Student: What is the target?

Tutor: A putative bacterial acetyltransferase. Its site combines hydrophobic strand surfaces, polar loops and a charged helical patch.

Student: Here is the target: MTFRSPILRRLVQAPERLLAKTLSYHPAMRFLHDTQDTQTPIRFRDWFRQEVQGINRGPYWPVHPASMVTGWRNIVIGVETSPGMMPGCYIQGIGKITIGDYTQIGPNVTMISANHAPHDLREHIPSHVNIGAYCWLGAGSVILPGVTLGDFTIVGAGAIVTSSVPDGYSVLAGNPARVLKRLDPAECPRHQSYHEYCGFIPMRDFPAFRSAELTH

And the starting minibinder: DEEEEDRLITEMFRLARRLNFALSNNNNDDDDDDRYYLFFDPREEEDEDGNPRLVVDLGLSGDEADLTDEARDLLRELVRVRREFERRQ

Predicted structure:
Amino acid sequence: MTFRSPILRRLVQAPERLLAKTLSYHPAMRFLHDTQDTQTPIRFRDWFRQEVQGINRGPYWPVHPASMVTGWRNIVIGVETSPGMMPGCYIQGIGKITIGDYTQIGPNVTMISANHAPHDLREHIPSHVNIGAYCWLGAGSVILPGVTLGDFTIVGAGAIVTSSVPDGYSVLAGNPARVLKRLDPAECPRHQSYHEYCGFIPMRDFPAFRSAELTH
Amino acid sequence: DEEEEDRLITEMFRLARRLNFALSNNNNDDDDDDRYYLFFDPREEEDEDGNPRLVVDLGLSGDEADLTDEARDLLRELVRVRREFERRQ
């Protein structure tokens, strides 16, 4: 049931907030508190649906039920860069995916890191997708295998990115995407959150997690 | 003049990021899976002479009336900067 009044919604949601606060005292659940001042805050329902109910279980970051992530062990996310947290995404990690810190990823974004073999569509030819820091992947955009985007790359909504822009600091749009404008690097501010998390994992623990669980 | 256009597009991007951050922190107005999202869509358009120019379409996945004061102020500033950018092209 959806309540339209903000006051009524807050009253109905109070038990969940109390539970999340209580659980956040436990070190393994600290992200329920620490991520609330970030661009990818993690709600208790996001964690419960994925980790307890098993919907999109596997990825070490929240993934929306309407999104699909394959090959999560091949996917290295940055600080506050949860691909597929917005609905409708398809994140294909058959090849290797790396996403830099603070990149924002909209709904319905597709990242494809491998192609099918020309002679057998059941086989894949692994490649990569490398996305820099502070990028903006607009709603419905598509990143194809072999693409590298440098820092501060803006991909317009619906753009189909078939070629790399490794220098970054660019505005891309269209199908195929083209560089429409450059950004001035001196005018592109960087950010550092007080609590830095890669999904559920605090940054201080991420190097060890990456070494133990991820393929690169 | 091109320097001012570069400054304005960069400022729009900065405001868009801040706005998306403010939208992500709208925890008190959650329907279960509803997160607000800013549509920030740079695209190529042709002027009357057939010359390309850059426009930026903006949209919001939710109702502006439901925004916090911070998010609403950021959205209004973003729209203002976009208007100035389009005027100079």

Tutor: Every structure and outcome here is computed, and none is measured. Mutations are in the binder, and the partners they touch are the target's. The template is the best design so far.

Student: Take R to K at position 17, D to N at 33, Y to S at 37 and F to L at 40. R17 hydrogen-bonds to Y102's backbone, D33 pairs with R49, and both aromatics touch W136. Does predicted affinity go up or down?

Tutor: Far down. K17 keeps that hydrogen bond, but N33 and S37 lose steady contact, and L40 only grazes W136. Losing aromatic packing and a salt bridge probably hurts.

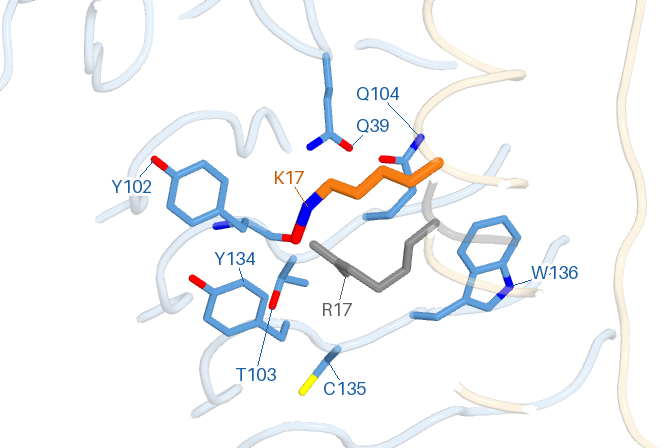
R to K at 17 near target Y102 and Q104, with the old side chain gray, the new orange and target residues blue. Each close-up shows one of several predicted models, with close polar atoms joined by dashes; the description keeps to bonds found in a majority of the models.

Student: How does N to V at position 28, Y to Q at 37 and E to R at 44 fare? N28 hardly touches anything, Y37 covers M86, G106, P107 and W136, and E44 pairs with R178.

Tutor: Worse, by prediction. Q37 keeps only M86 and P107, and R44 loses the salt bridge. Glutamine may cover this largely nonpolar patch less well.

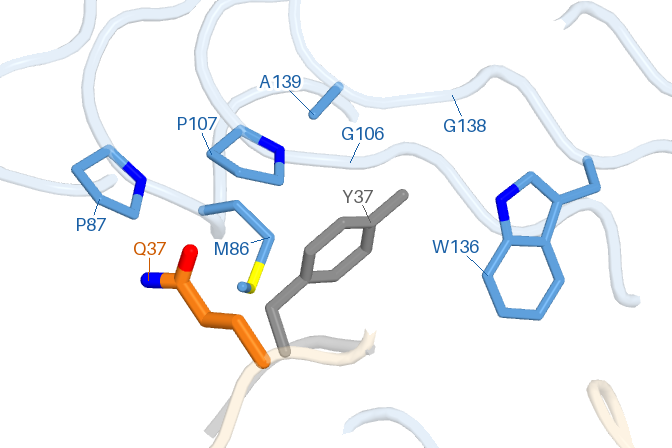
Y to Q at 37 near target M86, P107 and W136.

Student: Would D to N at position 6, Y to F at 37, D to T at 41 and L to R at 54 leave binding unaffected? D6 pairs with K181, Y37 covers that patch, D41 touches A157, and L54 meets L180 and K181.

Tutor: No, predicted binding drops. N6 hydrogen-bonds to K181, F37 keeps M86 and P107, and T41 and R54 retain their partners. Placing arginine beside K181 may be unfavorable.

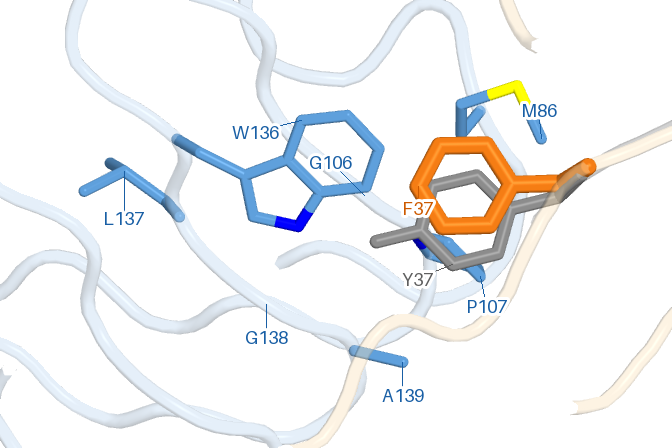
Y to F at 37 near target M86, G106 and P107.

Student: What about N to Q at position 20, Y to M at 36 and E to L at 44? N20 touches Q104 and W136, Y36 has no steady partner, and E44 meets R178 and L180. Up or down?

Tutor: Up, in the prediction, making this the template. Q20 keeps both partners, M36 brushes M86, and L44 rests on L180. Leucine may suit that nonpolar neighbor, but the contacts don't clearly explain the gain.

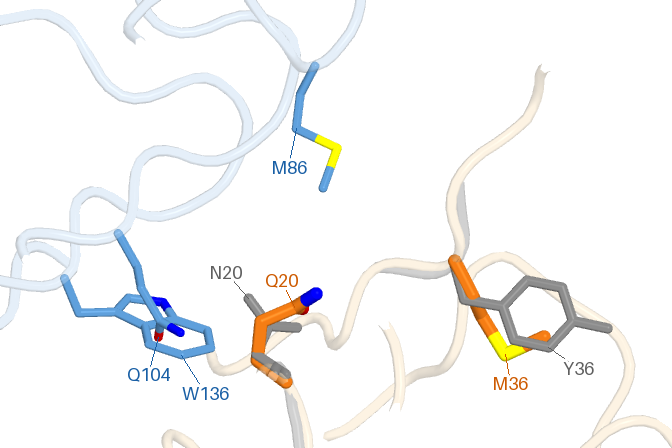
N to Q at 20 and Y to M at 36 near target M86, Q104 and W136.

Student: How does F to M at position 13, F to V at 39, P to L at 42 and L to F at 44 compare? F13 touches W136, I154 and L183, F39 meets A139, P42 meets G156 and V171, and L44 meets L180.

Tutor: It is predicted to fare far worse. L42 gains a backbone hydrogen bond and F44 keeps L180, but M13 retains only I154 and V39 loses contact. Removing the two rings probably thins the hydrophobic packing.

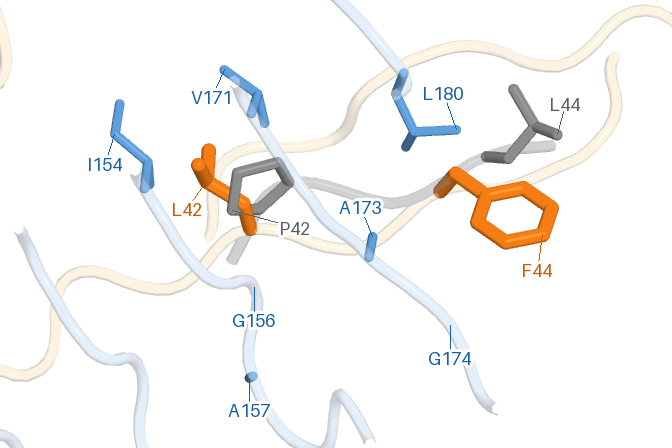
P to L at 42 and L to F at 44 near target I154, V171 and L180.

Student: Is binding unaffected by A to V at position 16, F to E at 21, F to M at 40 and R to F at 43? A16 touches W136, F21 spans D37 to Q39, F40 meets W136 and I154, and R43 grazes A173 and L180.

Tutor: No, predicted binding falls sharply, with no reliable pose to inspect. Crowding W136, removing F40's ring or putting an acid near target D37 could each contribute.

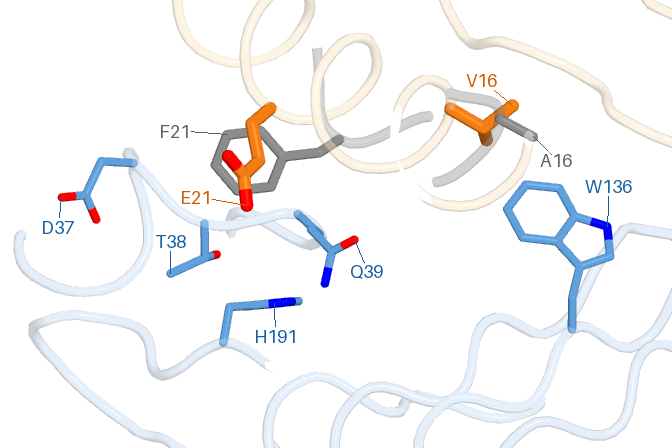
F to E at 21 and A to V at 16 near target D37, Q39 and W136.

Student: Consider F to K at position 21, S to M at 24, N to S at 27 and N to A at 28. F21 spans D37 to Q39, S24 meets Q39 and P41, and the asparagines barely engage. Which way does affinity move?

Tutor: Up, as modelled, and this becomes the template. K21 keeps T38 and Q39, M24 additionally reaches M85 and M86, and binder R17 gains hydrogen bonds to Q104. Methionine plausibly fills nonpolar space beyond serine's reach, though no mutation is isolated.

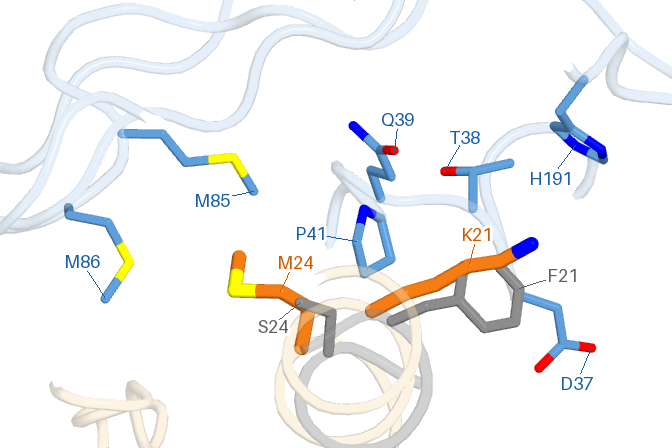
F to K at 21 and S to M at 24 near target Q39, P41, M85 and M86.

Student: How does I to K at position 9, R to Q at 17, R to W at 35 and L to M at 44 fare? I9 touches K181, R17 bonds to Q39, Y102 and Q104, R35 pairs with D46, and L44 meets L180.

Tutor: Far worse, with no dependable pose predicted. Losing both arginines' polar bonds may matter, as may placing lysine against K181.

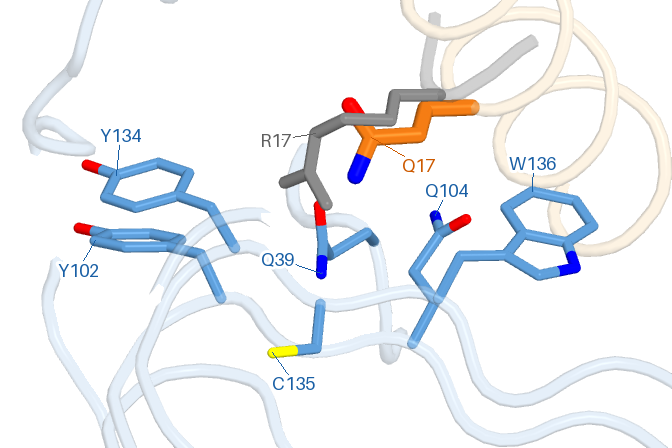
R to Q at 17 near target Q39, Y102 and Q104.

Student: Would F to Y at position 13, K to R at 21, D to A at 29 and Y to F at 37 leave binding unaffected? F13 touches W136, I154 and L183, K21 meets T38 and Q39, D29 is free, and Y37 covers M86, P107 and A139.

Tutor: Essentially yes, by prediction, so the template stays. Y13 bonds to the backbone of Y134 and C135, and F37 keeps M86 and P107, while binder R17 loses Q104. Gains and losses may cancel.

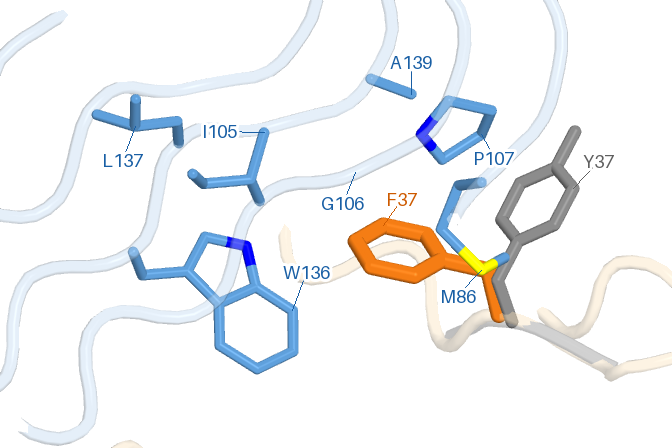
Y to F at 37 near target M86, P107 and W136.

Student: What of D to Y at position 6, F to Y at 13, D to I at 33 and F to I at 39? D6 pairs with K181, F13 sits against W136, D33 pairs with R43, R45 and R49, and F39 touches A157. Up or down?

Tutor: Neither, the prediction suggests. Y6 and I33 give up salt bridges and I39 barely reaches A157, while Y13 keeps its packing and bonds to Y134's backbone. Those salt bridges seem dispensable here.

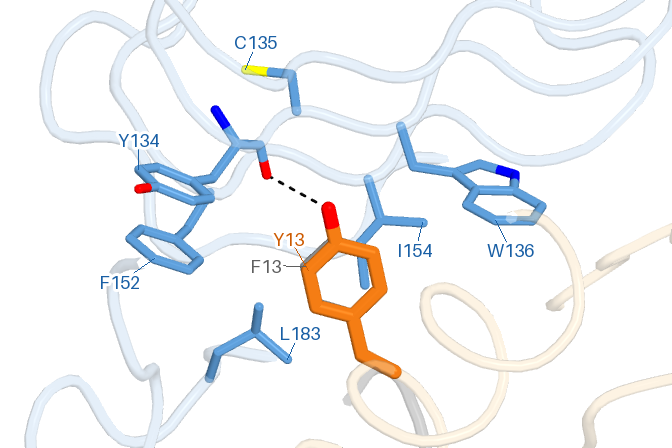
F to Y at 13 near target Y134, W136 and I154.

Student: How does D to N at position 6, N to Q at 25 and D to P at 31 compare? D6 pairs with K181, N25 bonds to the backbone of D37 and T38, and D31 grazes R45.

Tutor: About equally, as computed. N6 makes little contact, P31 bonds to R45 through its backbone, and Q25 keeps both hydrogen bonds, so either amide seems to serve.

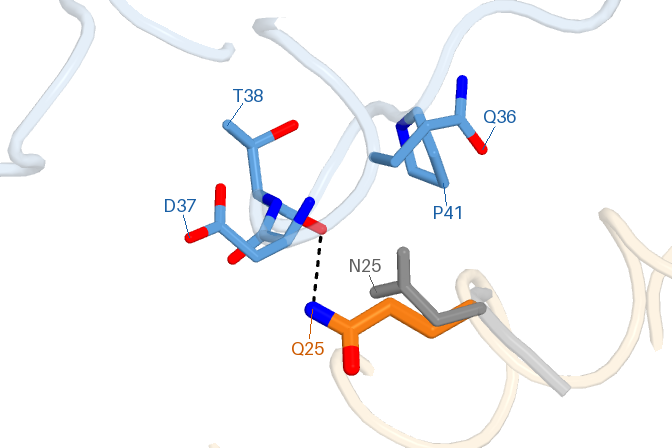
N to Q at 25 near target D37 and T38.

Student: Do A to I at position 16, D to E at 30 and F to N at 40 leave binding unchanged? A16 touches W136, D30's backbone bonds to R45, and F40 meets W136 and I154.

Tutor: No, predicted binding drops steeply, and the pose is uncertain. Enlarging A16 and replacing F40 again coincide with a large loss, suggesting a close fit around W136.

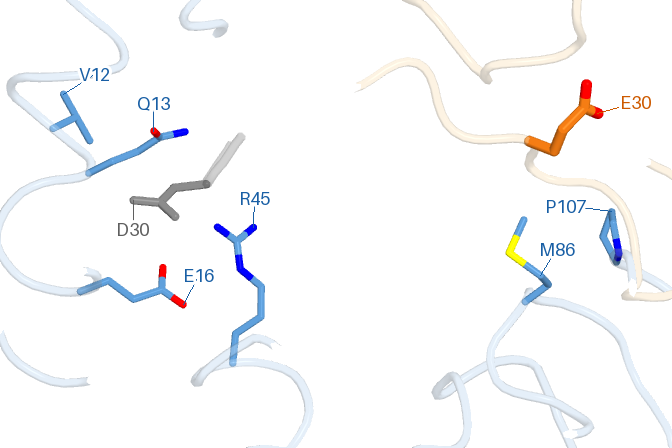
D to E at 30 near target Q13 and R45, with the variant overlaid on the template's pose.

Student: Take F to Y at position 13, L to G at 44 and L to Y at 54. F13 sits against W136, both leucines touch L180, and L54 also meets K181. Does affinity rise or fall?

Tutor: It is predicted to fall greatly, and the pose shifts. Y13 still touches W136 and Y54 keeps its partners, but G44 loses L180. Since Y13 was tolerated earlier, the leucine replacements are likelier causes.

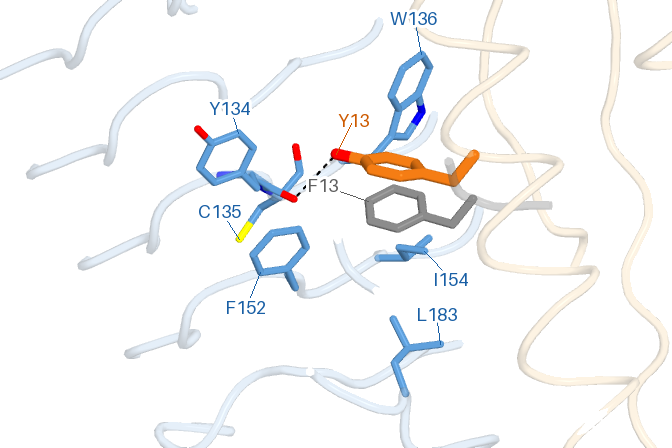
F to Y at 13 near target Y134, W136 and L183.

Student: How does M to S at position 24, A to D at 28 and R to Y at 82 fare? M24 touches Q39, P41, M85 and M86, while the others have no steady partners.

Tutor: Worse, by prediction. S24 keeps only P41, D28 brushes R43, and Y82 stays clear. This supports a role for methionine's reach, without isolating it.

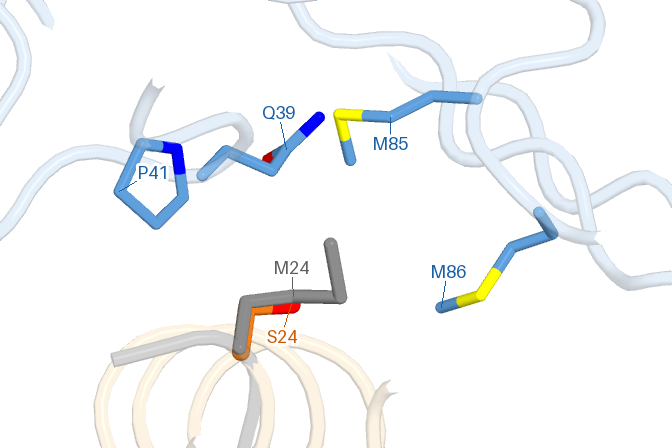
M to S at 24 near target P41, M85 and M86.

Student: Is binding unaffected by D to N at position 6, K to V at 21 and G to A at 59? D6 pairs with K181, K21 touches T38 and Q39, and G59 has no partner.

Tutor: Yes, essentially, as modelled. N6 meets R182, V21 keeps Q39, and A59 makes no contact. Position 21 apparently needs no positive charge.

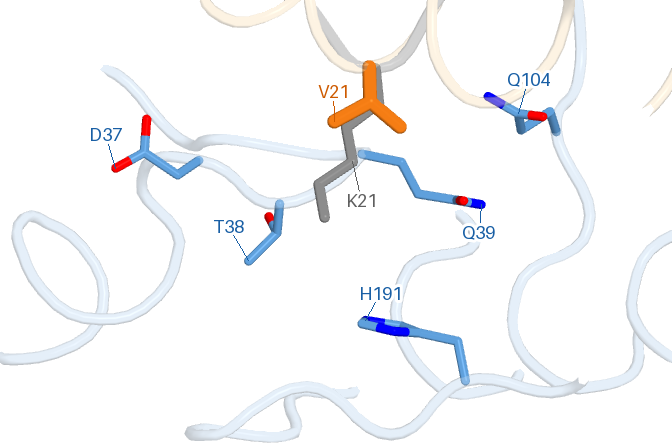
K to V at 21 near target T38 and Q39.

Student: Which design is best overall?

Tutor: The template combining Q20, M36 and L44 with K21, M24, S27 and A28. It is predicted to bind far better than the start, with a confident interface: DEEEEDRLITEMFRLARRLQKALMNNSADDDDDDRMYLFFDPRLEEDEDGNPRLVVDLGLSGDEADLTDEARDLLRELVRVRREFERRQ

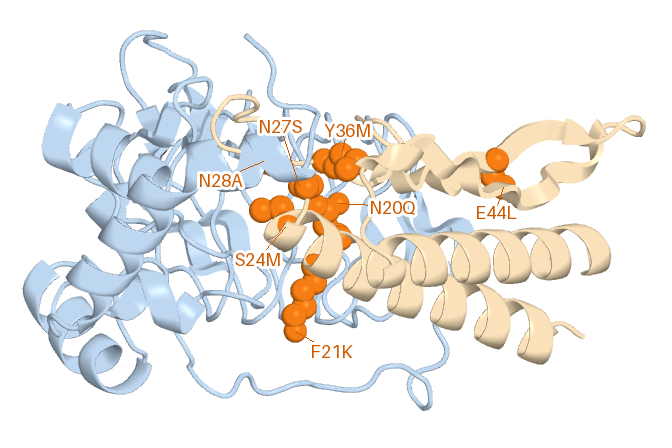
The final complex, with the target pale blue, the binder pale orange and side chains differing from the start as orange spheres.

Student: So what does this target want?

Tutor: The predictions favor hydrophobic packing around target W136 and I154, using phenylalanine or tyrosine at binder position 13, phenylalanine at 40 and a small alanine at 16. They favor an aromatic at 37 over P107, methionine at 24 reaching M85 and M86, and leucines at 44 and 54 against L180.

For polar contacts, they favor arginine at 17 by Y102 and Q104, arginine at 35 by D46, and an amide at 25. Binder positions 6, 21 and 33 look more flexible. Avoid stripping rings from 13, 37 or 40, enlarging 16, or adding positive charge beside target K181. Because the mutations came in groups, each preference remains an inference.